The target was a DUF3795 domain-containing protein from Paenibacillaceae, possibly a single domain of it: MIYNGFYVDKNGRANKCPRCLNEQINGGEYCKISGVTIVNKCTRTDYNGYPECEEIAEGNACYCTKCGEKTTFFKEGLLLLGS

The starting binder was an antibody Fv, with each chain numbered sequentially: VH: QVQLVQSGAEVKKPGSSVKVSCKASGYSFTGKYYHWVRQAPGQGLEWIGYIDTYDGSTEYNQKFKDKATITADESTNTAYMELSSLRSEDTAVYYCARGPKFFPYWGQGTLVTVSS VL: DIQMTQSPSTLSASVGDRVTITCSASSSVGPVHWYQQKPGKAPKLLIYTTSKLASGVPARFSGSGSGTEFTLTISSLQPDDFATYYCHQSYKGLSTFGQGTKVEVK

Co-folded model of the target and the binder:
């Protein structure tokens, strides 16, 4: 099984929407068309729900390599785990 | 729950140094961001720097790069900030705070008074 | 470095007033965060990521903005809201606070 992934820059930011492929990304963290995140990063939160890691992830990363929590791309259903 | 408890107030002479501690409890110490923020009497908040306890990396406000040294001790769950070459304008309350991008958790503050 | 300038520096208001505090960045920043501070106390997080309420913060507080301009709004000022407010940005790991806005009794 080949993992699907997306190009991201050094800040984990895609150059086009991972869901709808819209290329007009205007500096925000979400696609204006599909509403999905365009930045892949750790989603680990503390017991109050505040972000506590936010490590930048590669475009094919389902899990944070620092703390093991799911990434934003994985939580949005943009990545497939191999079987 | 996360608690940040700082060391007590200090009175120091010009030219000396001080090391303020910030003990974390209630959650894991490692892999977290501990920041230091100062507030001179009657003044606003001024960010000094942070340490990431995952790998020990630090960042500093350029203004404090030669004044402050931020360290951490995982065995005691404590972050430290040392201020060197103290001057009277270093008199302030010094806070520790926790969070990667914004600070939901703050210590109670440590007053450092520098006077002859 | 990014400068954060709050306006106004001091604001006189009465209970029930709608209060708006602005924060201007010297260049485009990411999300902005807001803190409340009372004399002798540590700052308290109110709003994070521009518009999200921190735990336990009343719904009369709200935040908005993008680019270089951000606002904190108190829809109906209460006695507990007389305090100093600070905006905060942390783009690229380098934090800057605004100079503060004191909200005081008219």
């Amino acid at each position: 099984m080949i993992y699907n992934g997306f190009y991201v820059d050094k800040n984990g930011r895609a150059n086009k929407c991972p869901r709808c492929l819209n290329e007009q990304i205007n500096g925000g963290e979400y696609c204006k068309i599909s509403g999905v995140t365009i930045v892949n990063k750790c989603t680990r939160t503390d017991y109050n729900g505040y972000p506590e890691c936010e490590e930048i992830a590669e475009g094919n990363a389902c899990y944070c390599t620092k703390c093991g929590e799911k990434t934003t791309f994985f939580k949005e259903g943009l990545l497939l785990l191999g079987s | 729950q996360v608690q940040l408890v700082q060391s007590g107030a200090e009175v120091k002479k010009p030219g000396s140094s001080v090391k303020v501690s910030c003990k974390a409890s209630g959650y894991s110490f490692t892999g977290k961001y501990y920041h230091w923020v100062r507030q001179a009497p009657g003044q606003g908040l001024e960010w000094i720097g942070y340490i990431d306890t995952y790998d020990g990396s630090t960042e500093y406000n350029q203004k404090f790069k030669d004044k402050a040294t931020i360290t951490a001790d995982e065995s005691t769950n404590t972050a430290y900030m040392e201020l060197s070459s103290l001057r009277s304008e270093d008199t302030a309350v010094y806070y520790c705070a926790r969070g990667p991008k914004f600070f939901p958790y703050w210590g109670q503050g440590t007053l450092v008074t520098v006077s002859s | 470095d990014i400068q954060m300038t709050q306006s106004p520096s001091t604001l006189s208001a009465s209970v029930g007033d709608r209060v708006t505090i602005t924060c201007s960045a010297s260049s485009s920043v990411g999300p902005v965060h807001w803190y409340q501070q009372k004399p002798g106390k540590a700052p308290k997080l109110l709003i994070y990521t521009t518009s999200k309420l921190a735990s336990g913060v009343p719904a009369r507080f709200s935040g908005s903005g993008s680019g270089t301009e951000f606002t904190l709004t108190i829809s109906s000022l209460q006695p507990d809201d007389f305090a100093t407010y600070y905006c905060h940005q942390s783009y690229k790991g380098l934090s800057t606070f605004g100079q503060g806005t004191k909200v005081e009794v008219k």

The site lay in the target's loops, mainly from Asp46 to Glu55, along with Lys66 and patches around Lys10 and Glu29. Both antibody chains met target Tyr50, while the heavy chain also reached acidic Glu52 and Glu54. Every structure and binding effect here was computed, and only experiments could confirm them.

## Heavy 102

We began with heavy Phe102Met, in CDR-H3, where the phenylalanine lay against target Tyr50 and Pro51. Predicted affinity rose, and this mutant became the running best.

Methionine kept both contacts. Heavy Tyr105 now touched target Tyr50, and light Tyr48 and Pro31 reached target Pro51 and Glu29, respectively, although heavy Lys32 lost its salt bridge to target Glu52. A flexible, nonpolar side chain may have let its neighbors settle closer.

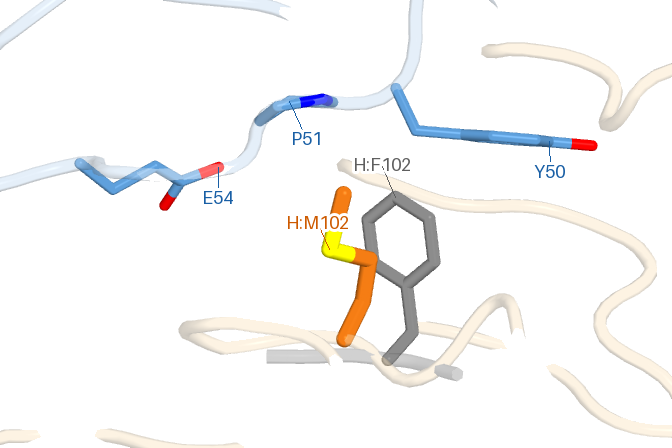
Heavy Phe102Met is shown beside target Tyr50, Pro51 and Glu54, with the old side chain gray, the new one orange and target residues blue. Throughout, dashed lines are the polar contacts of just the one model drawn; only those that persist from model to model count as bonds in the text.

## Heavy 105, light 31 and 92

Next came heavy Tyr105Gln with light Pro31Lys/Lys92His. The tyrosine hydrogen-bonded to target Asp46 and Asn48 and leaned on Tyr50, the proline touched target Glu29, and the lysine grazed target Asn11.

This mutant was a far poorer predicted binder, with no reliable placement on the target. Glutamine can hydrogen-bond but lacks tyrosine's reach and ring, which was one possible cause among three.

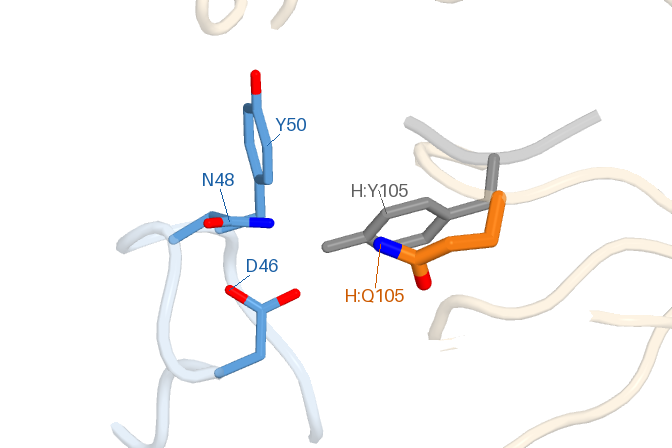
Heavy Tyr105Gln is shown with target Asp46, Asn48 and Tyr50.

## Heavy 52, 100 and 101

Heavy Asp52Gln/Pro100Ile/Lys101Asn replaced an aspartate paired with target Lys66, a proline lying along target Pro51 through Glu54, and a lysine against target Glu54. Predicted affinity fell.

Asparagine made a hydrogen bond to Glu54, but glutamine only brushed Lys66, and isoleucine covered just Glu52 and Cys53. The lost salt bridge and reduced packing plausibly outweighed the new bond.

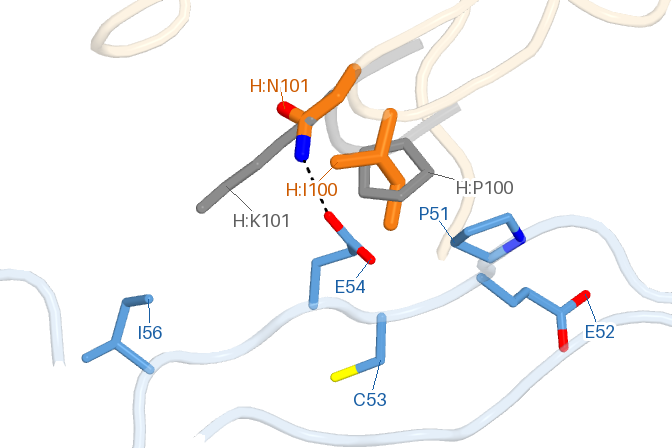
Heavy Pro100Ile/Lys101Asn is shown with target Pro51 through Glu54 and Ile56.

## Heavy 31

Heavy Gly31Pro altered a CDR-H1 residue that only skimmed target Arg44 and Glu52. Predicted affinity was essentially unchanged, so the glycine stayed.

Proline reached target Lys66, but heavy Tyr33 lost its hydrogen bond there, and heavy Tyr27 and Lys32 each lost some packing. Gains and losses apparently canceled.

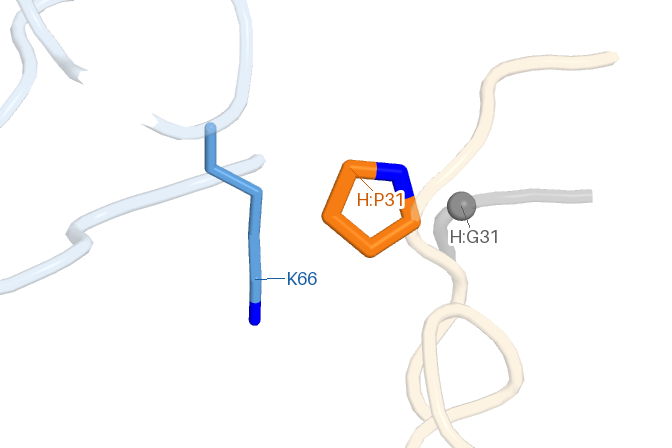
Heavy Gly31Pro is shown near target Lys66.

## Heavy 55, 100 and 102

In heavy Asp55Ser/Pro100Glu/Met102Gln, the aspartate had no lasting target contact, while the proline and methionine together covered target Tyr50 through Glu54. The combination was computed to be strongly unfavorable.

No dependable complex emerged. Glutamate may have been repelled by target Glu52 and Glu54, and glutamine made a packing position polar, but neither was tested alone.

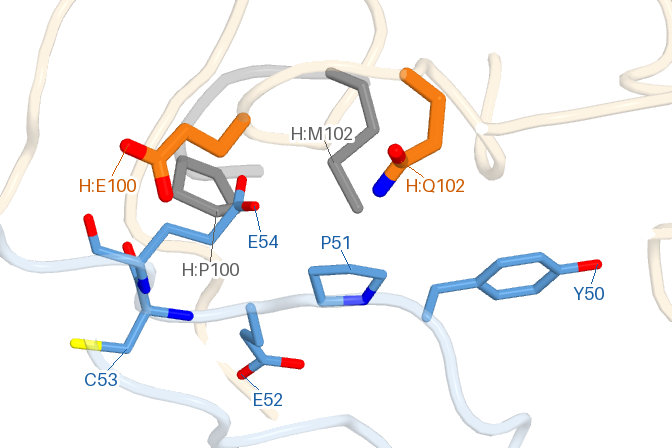
Heavy Pro100Glu/Met102Gln is shown with target Tyr50 through Glu54.

## Heavy 54 and 105, light 92

Heavy Tyr54Leu/Tyr105Phe came with light Lys92Arg. Heavy Tyr54 had rested on target Lys66, heavy Tyr105 had bonded to target Asp46 and Asn48, and light Lys92 had lain just within reach of target Asn11.

Predicted affinity decreased sharply, and the binding mode became uncertain. Phenylalanine kept the ring but lacked the hydroxyl, suggesting that the hydrogen bonds mattered, though the other substitutions could have contributed.

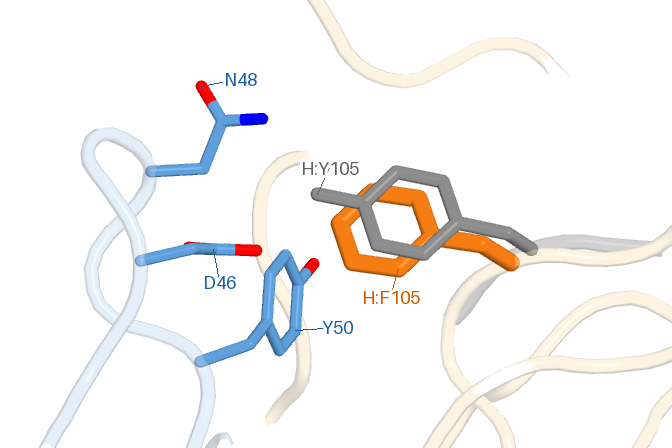
Heavy Tyr105Phe is shown with target Asp46, Asn48 and Tyr50.

## Heavy 27, 100 and 105

Heavy Tyr27Leu/Pro100Glu/Tyr105Phe revisited the proline along target Pro51 through Glu54 and the hydrogen-bonding tyrosine, and also replaced a CDR-H1 ring against target Asp46 and Tyr47. It was expected to be a much weaker binder.

The antibody found no convincing position. Two earlier suspects, the added negative charge and the missing hydroxyl, were both present, so their effects could not be separated.

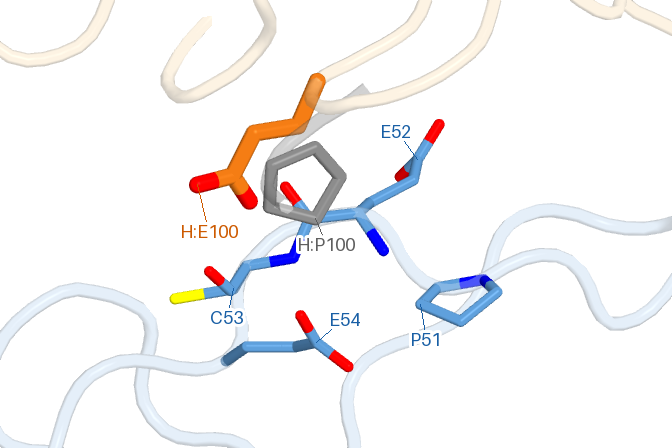
Heavy Pro100Glu is shown with target Pro51 through Glu54.

## Heavy 100, 101 and 102

Heavy Pro100Ser/Lys101Tyr/Met102Arg rewrote three consecutive CDR-H3 residues that spanned target Tyr50 through Glu54. Predicted affinity fell steeply.

There were no trustworthy contacts to inspect. Losing proline may have loosened the loop, and arginine put a charge where nonpolar side chains had fitted.

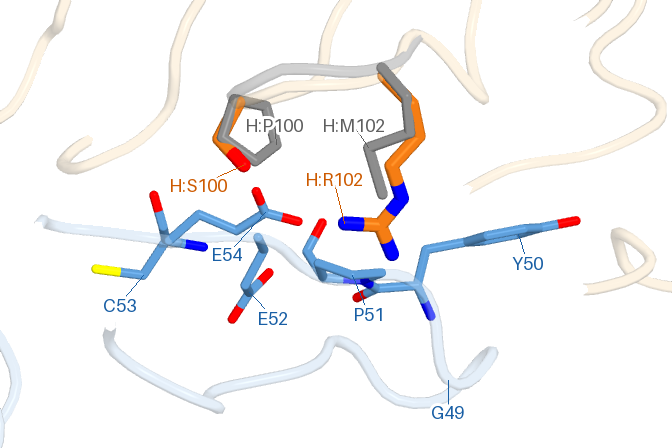
Heavy Pro100Ser and Met102Arg are shown with target Gly49 through Glu54, with the mutant laid onto the earlier design's pose.

## Heavy 100 and 104, light 55

Heavy Pro100Phe/Pro104Ser was combined with light Ser55Gln. Heavy Pro100 had lined target Pro51 through Glu54, heavy Pro104 had pressed on target Tyr50, and the light serine's backbone had hydrogen-bonded to that tyrosine. The result was a poorer predicted binder.

The new serine and glutamine preserved those Tyr50 contacts, and heavy Lys32 regained its salt bridge. However, phenylalanine missed target Pro51, as isoleucine had, and heavy Met102 slipped off target Tyr50. Proline's compact ring may have suited position 100 better.

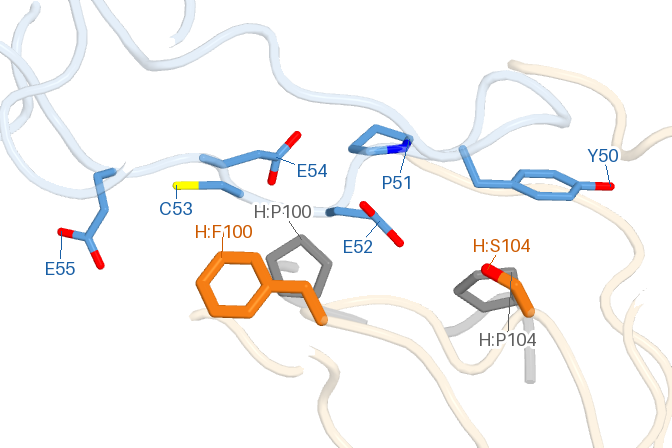
Heavy Pro100Phe/Pro104Ser is shown with target Tyr50 through Glu55.

## Heavy 54

Heavy Tyr54Lys exchanged the CDR-H2 ring resting on target Lys66. The substitution was computed to be about neutral and was not kept.

The new lysine still lay against Lys66 and hydrogen-bonded to its backbone. Its long hydrocarbon stem probably stood in for the ring, with like charges perhaps offsetting the added bond.

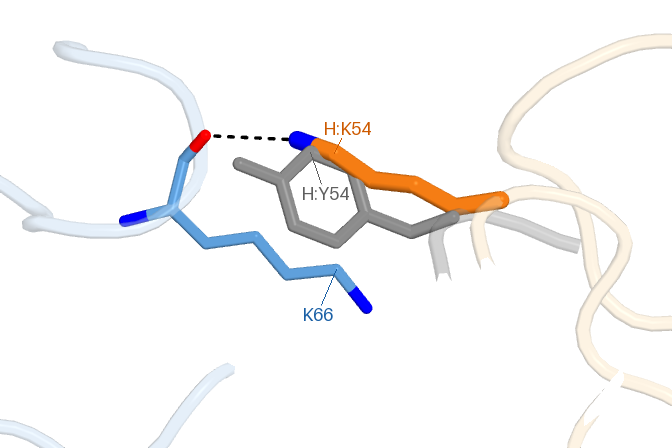
Heavy Tyr54Lys is shown beside target Lys66.

## Heavy 33

Heavy Tyr33Leu replaced a tyrosine hydrogen-bonded to target Lys66. Predicted affinity held roughly level, and the running best stood.

Leucine made no persistent target contact, and heavy Tyr105 stopped packing against target Tyr50. Neither interaction seemed essential.

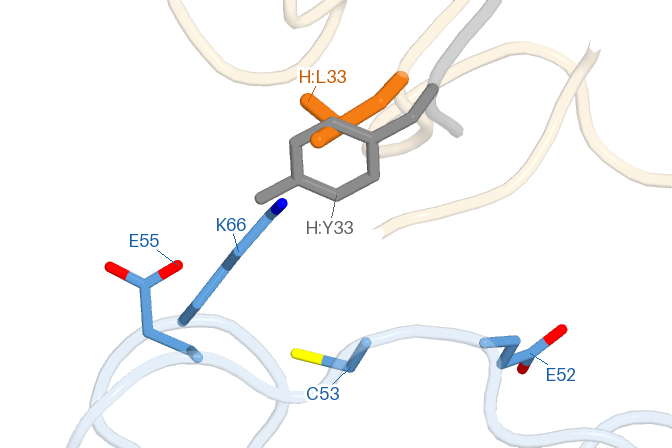
Heavy Tyr33Leu is shown with target Glu52, Cys53, Glu55 and Lys66.

## Heavy 104

Heavy Pro104Leu changed only the CDR-H3 proline against target Tyr50. This mutant was expected to be a far weaker binder.

It could not be placed with confidence. Since small serine had maintained the contact, leucine may have been too bulky for the space beside Tyr50.

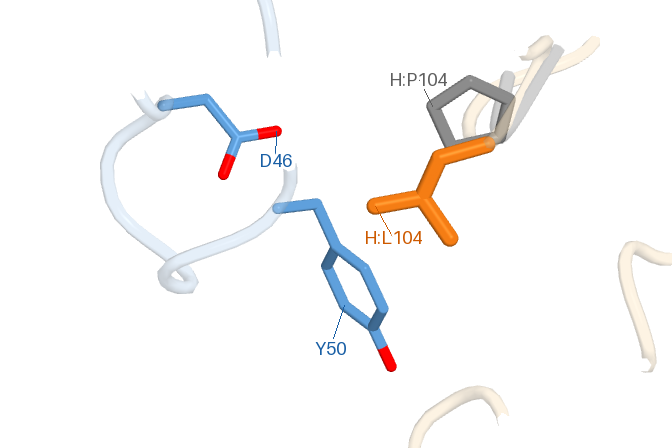
Heavy Pro104Leu is shown with target Asp46 and Tyr50.

## Heavy 104, light 29 and 91

Heavy Pro104Thr came with light Val29Asp/Tyr91Val. The proline sat on target Tyr50, light Val29 had no regular contact, and light Tyr91 packed against and hydrogen-bonded to target Asn11. Predicted affinity increased, and all three substitutions entered the running best.

Threonine, also compact, stayed on target Tyr50, although heavy Met102 and Tyr105 lost touch with it. Light Val91 gave up the Asn11 contacts, and light Asp29 only grazed that residue. Meanwhile, heavy Lys32 and Arg98 formed salt bridges with target Glu52, and light Lys92 met target Lys10. This charge pairing may have helped, but no single substitution could be credited.

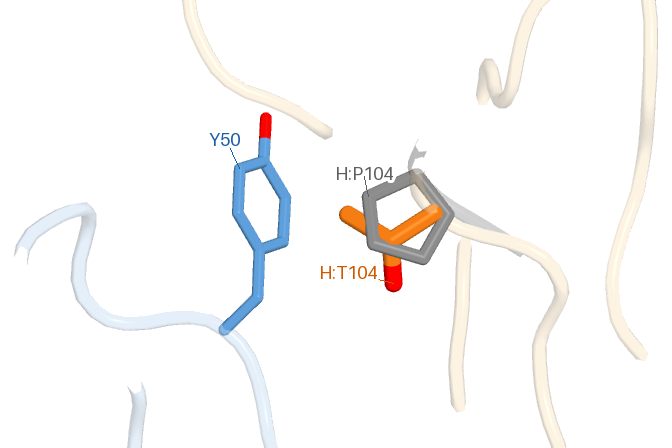
Heavy Pro104Thr is shown against target Tyr50.

## Heavy 98, light 55 and 92

Heavy Arg98Gln joined light Ser55Asn/Lys92Ser. The arginine had paired with target Glu52, the serine's backbone had bonded to target Tyr50, and the lysine had touched target Lys10. This was a better predicted binder and became the running best.

Heavy Gln98 and light Ser92 made no sustained target contacts. Light Asn55 kept the backbone bond, packed against target Tyr50 and added a hydrogen bond to the backbone of target Asn48. Heavy Tyr27 left target Glu52, and heavy Lys32 no longer crowded target Arg44. The asparagine's contacts and fewer close positive charges may together have outweighed the lost salt bridge.

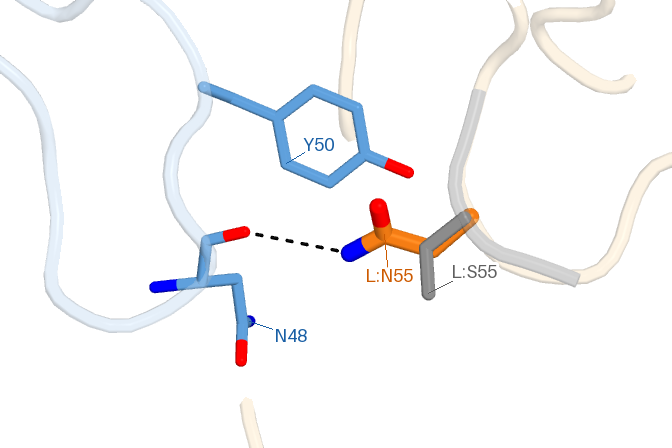
Light Ser55Asn is shown with target Asn48 and Tyr50.

## Light 48

Light Tyr48Asp altered a framework residue lying against target Tyr50 and Pro51. The substitution was computed to be highly unfavorable and was discarded.

No credible binding arrangement remained. A short, charged side chain probably could not replace the broad aromatic surface against those two rings.

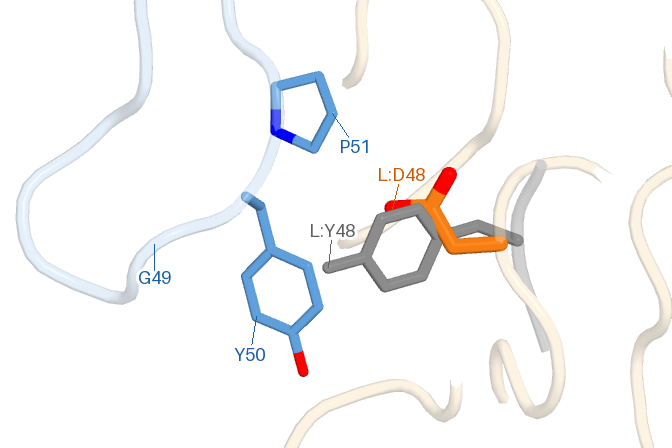
Light Tyr48Asp is shown with target Gly49, Tyr50 and Pro51, with the mutant laid onto the earlier design's pose.

## What the predictions favored

The best design overall carried heavy Arg98Gln/Phe102Met/Pro104Thr and light Val29Asp/Ser55Asn/Tyr91Val/Lys92Ser: VH: QVQLVQSGAEVKKPGSSVKVSCKASGYSFTGKYYHWVRQAPGQGLEWIGYIDTYDGSTEYNQKFKDKATITADESTNTAYMELSSLRSEDTAVYYCAQGPKMFTYWGQGTLVTVSS VL: DIQMTQSPSTLSASVGDRVTITCSASSSDGPVHWYQQKPGKAPKLLIYTTSKLANGVPARFSGSGSGTEFTLTISSLQPDDFATYYCHQSVSGLSTFGQGTKVEVK

It was expected to be a much stronger binder than the starting antibody, with moderate confidence in the modelled interface.

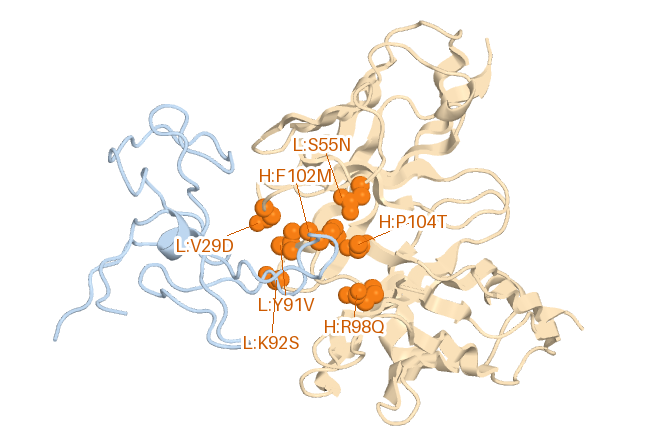
The whole final complex is shown with the target pale blue, the binder pale orange and side chains that differ from the start as orange spheres.

Above all, the predictions favored enclosing target Tyr50 and Pro51 with both chains. That meant an aromatic ring at light 48, flexible methionine at heavy 102, a compact residue at heavy 104, and asparagine at light 55 reaching the target's backbone. Every mutant that replaced heavy Pro100 or the hydrogen-bonding heavy Tyr105 was a poorer predicted binder, though always alongside other substitutions.

Around this core, the modelled complex paired opposite charges: heavy Lys32 with target Glu52, heavy Asp52 with target Lys66, and light Asp29 with target Lys10. Heavy 31, 33 and 54 each tolerated a substitution made alone. The predictions argued most clearly against leucine at heavy 104 and aspartate at light 48, and more tentatively against an acid at heavy 100, a polar residue at heavy 102, or losing the hydroxyl at heavy 105.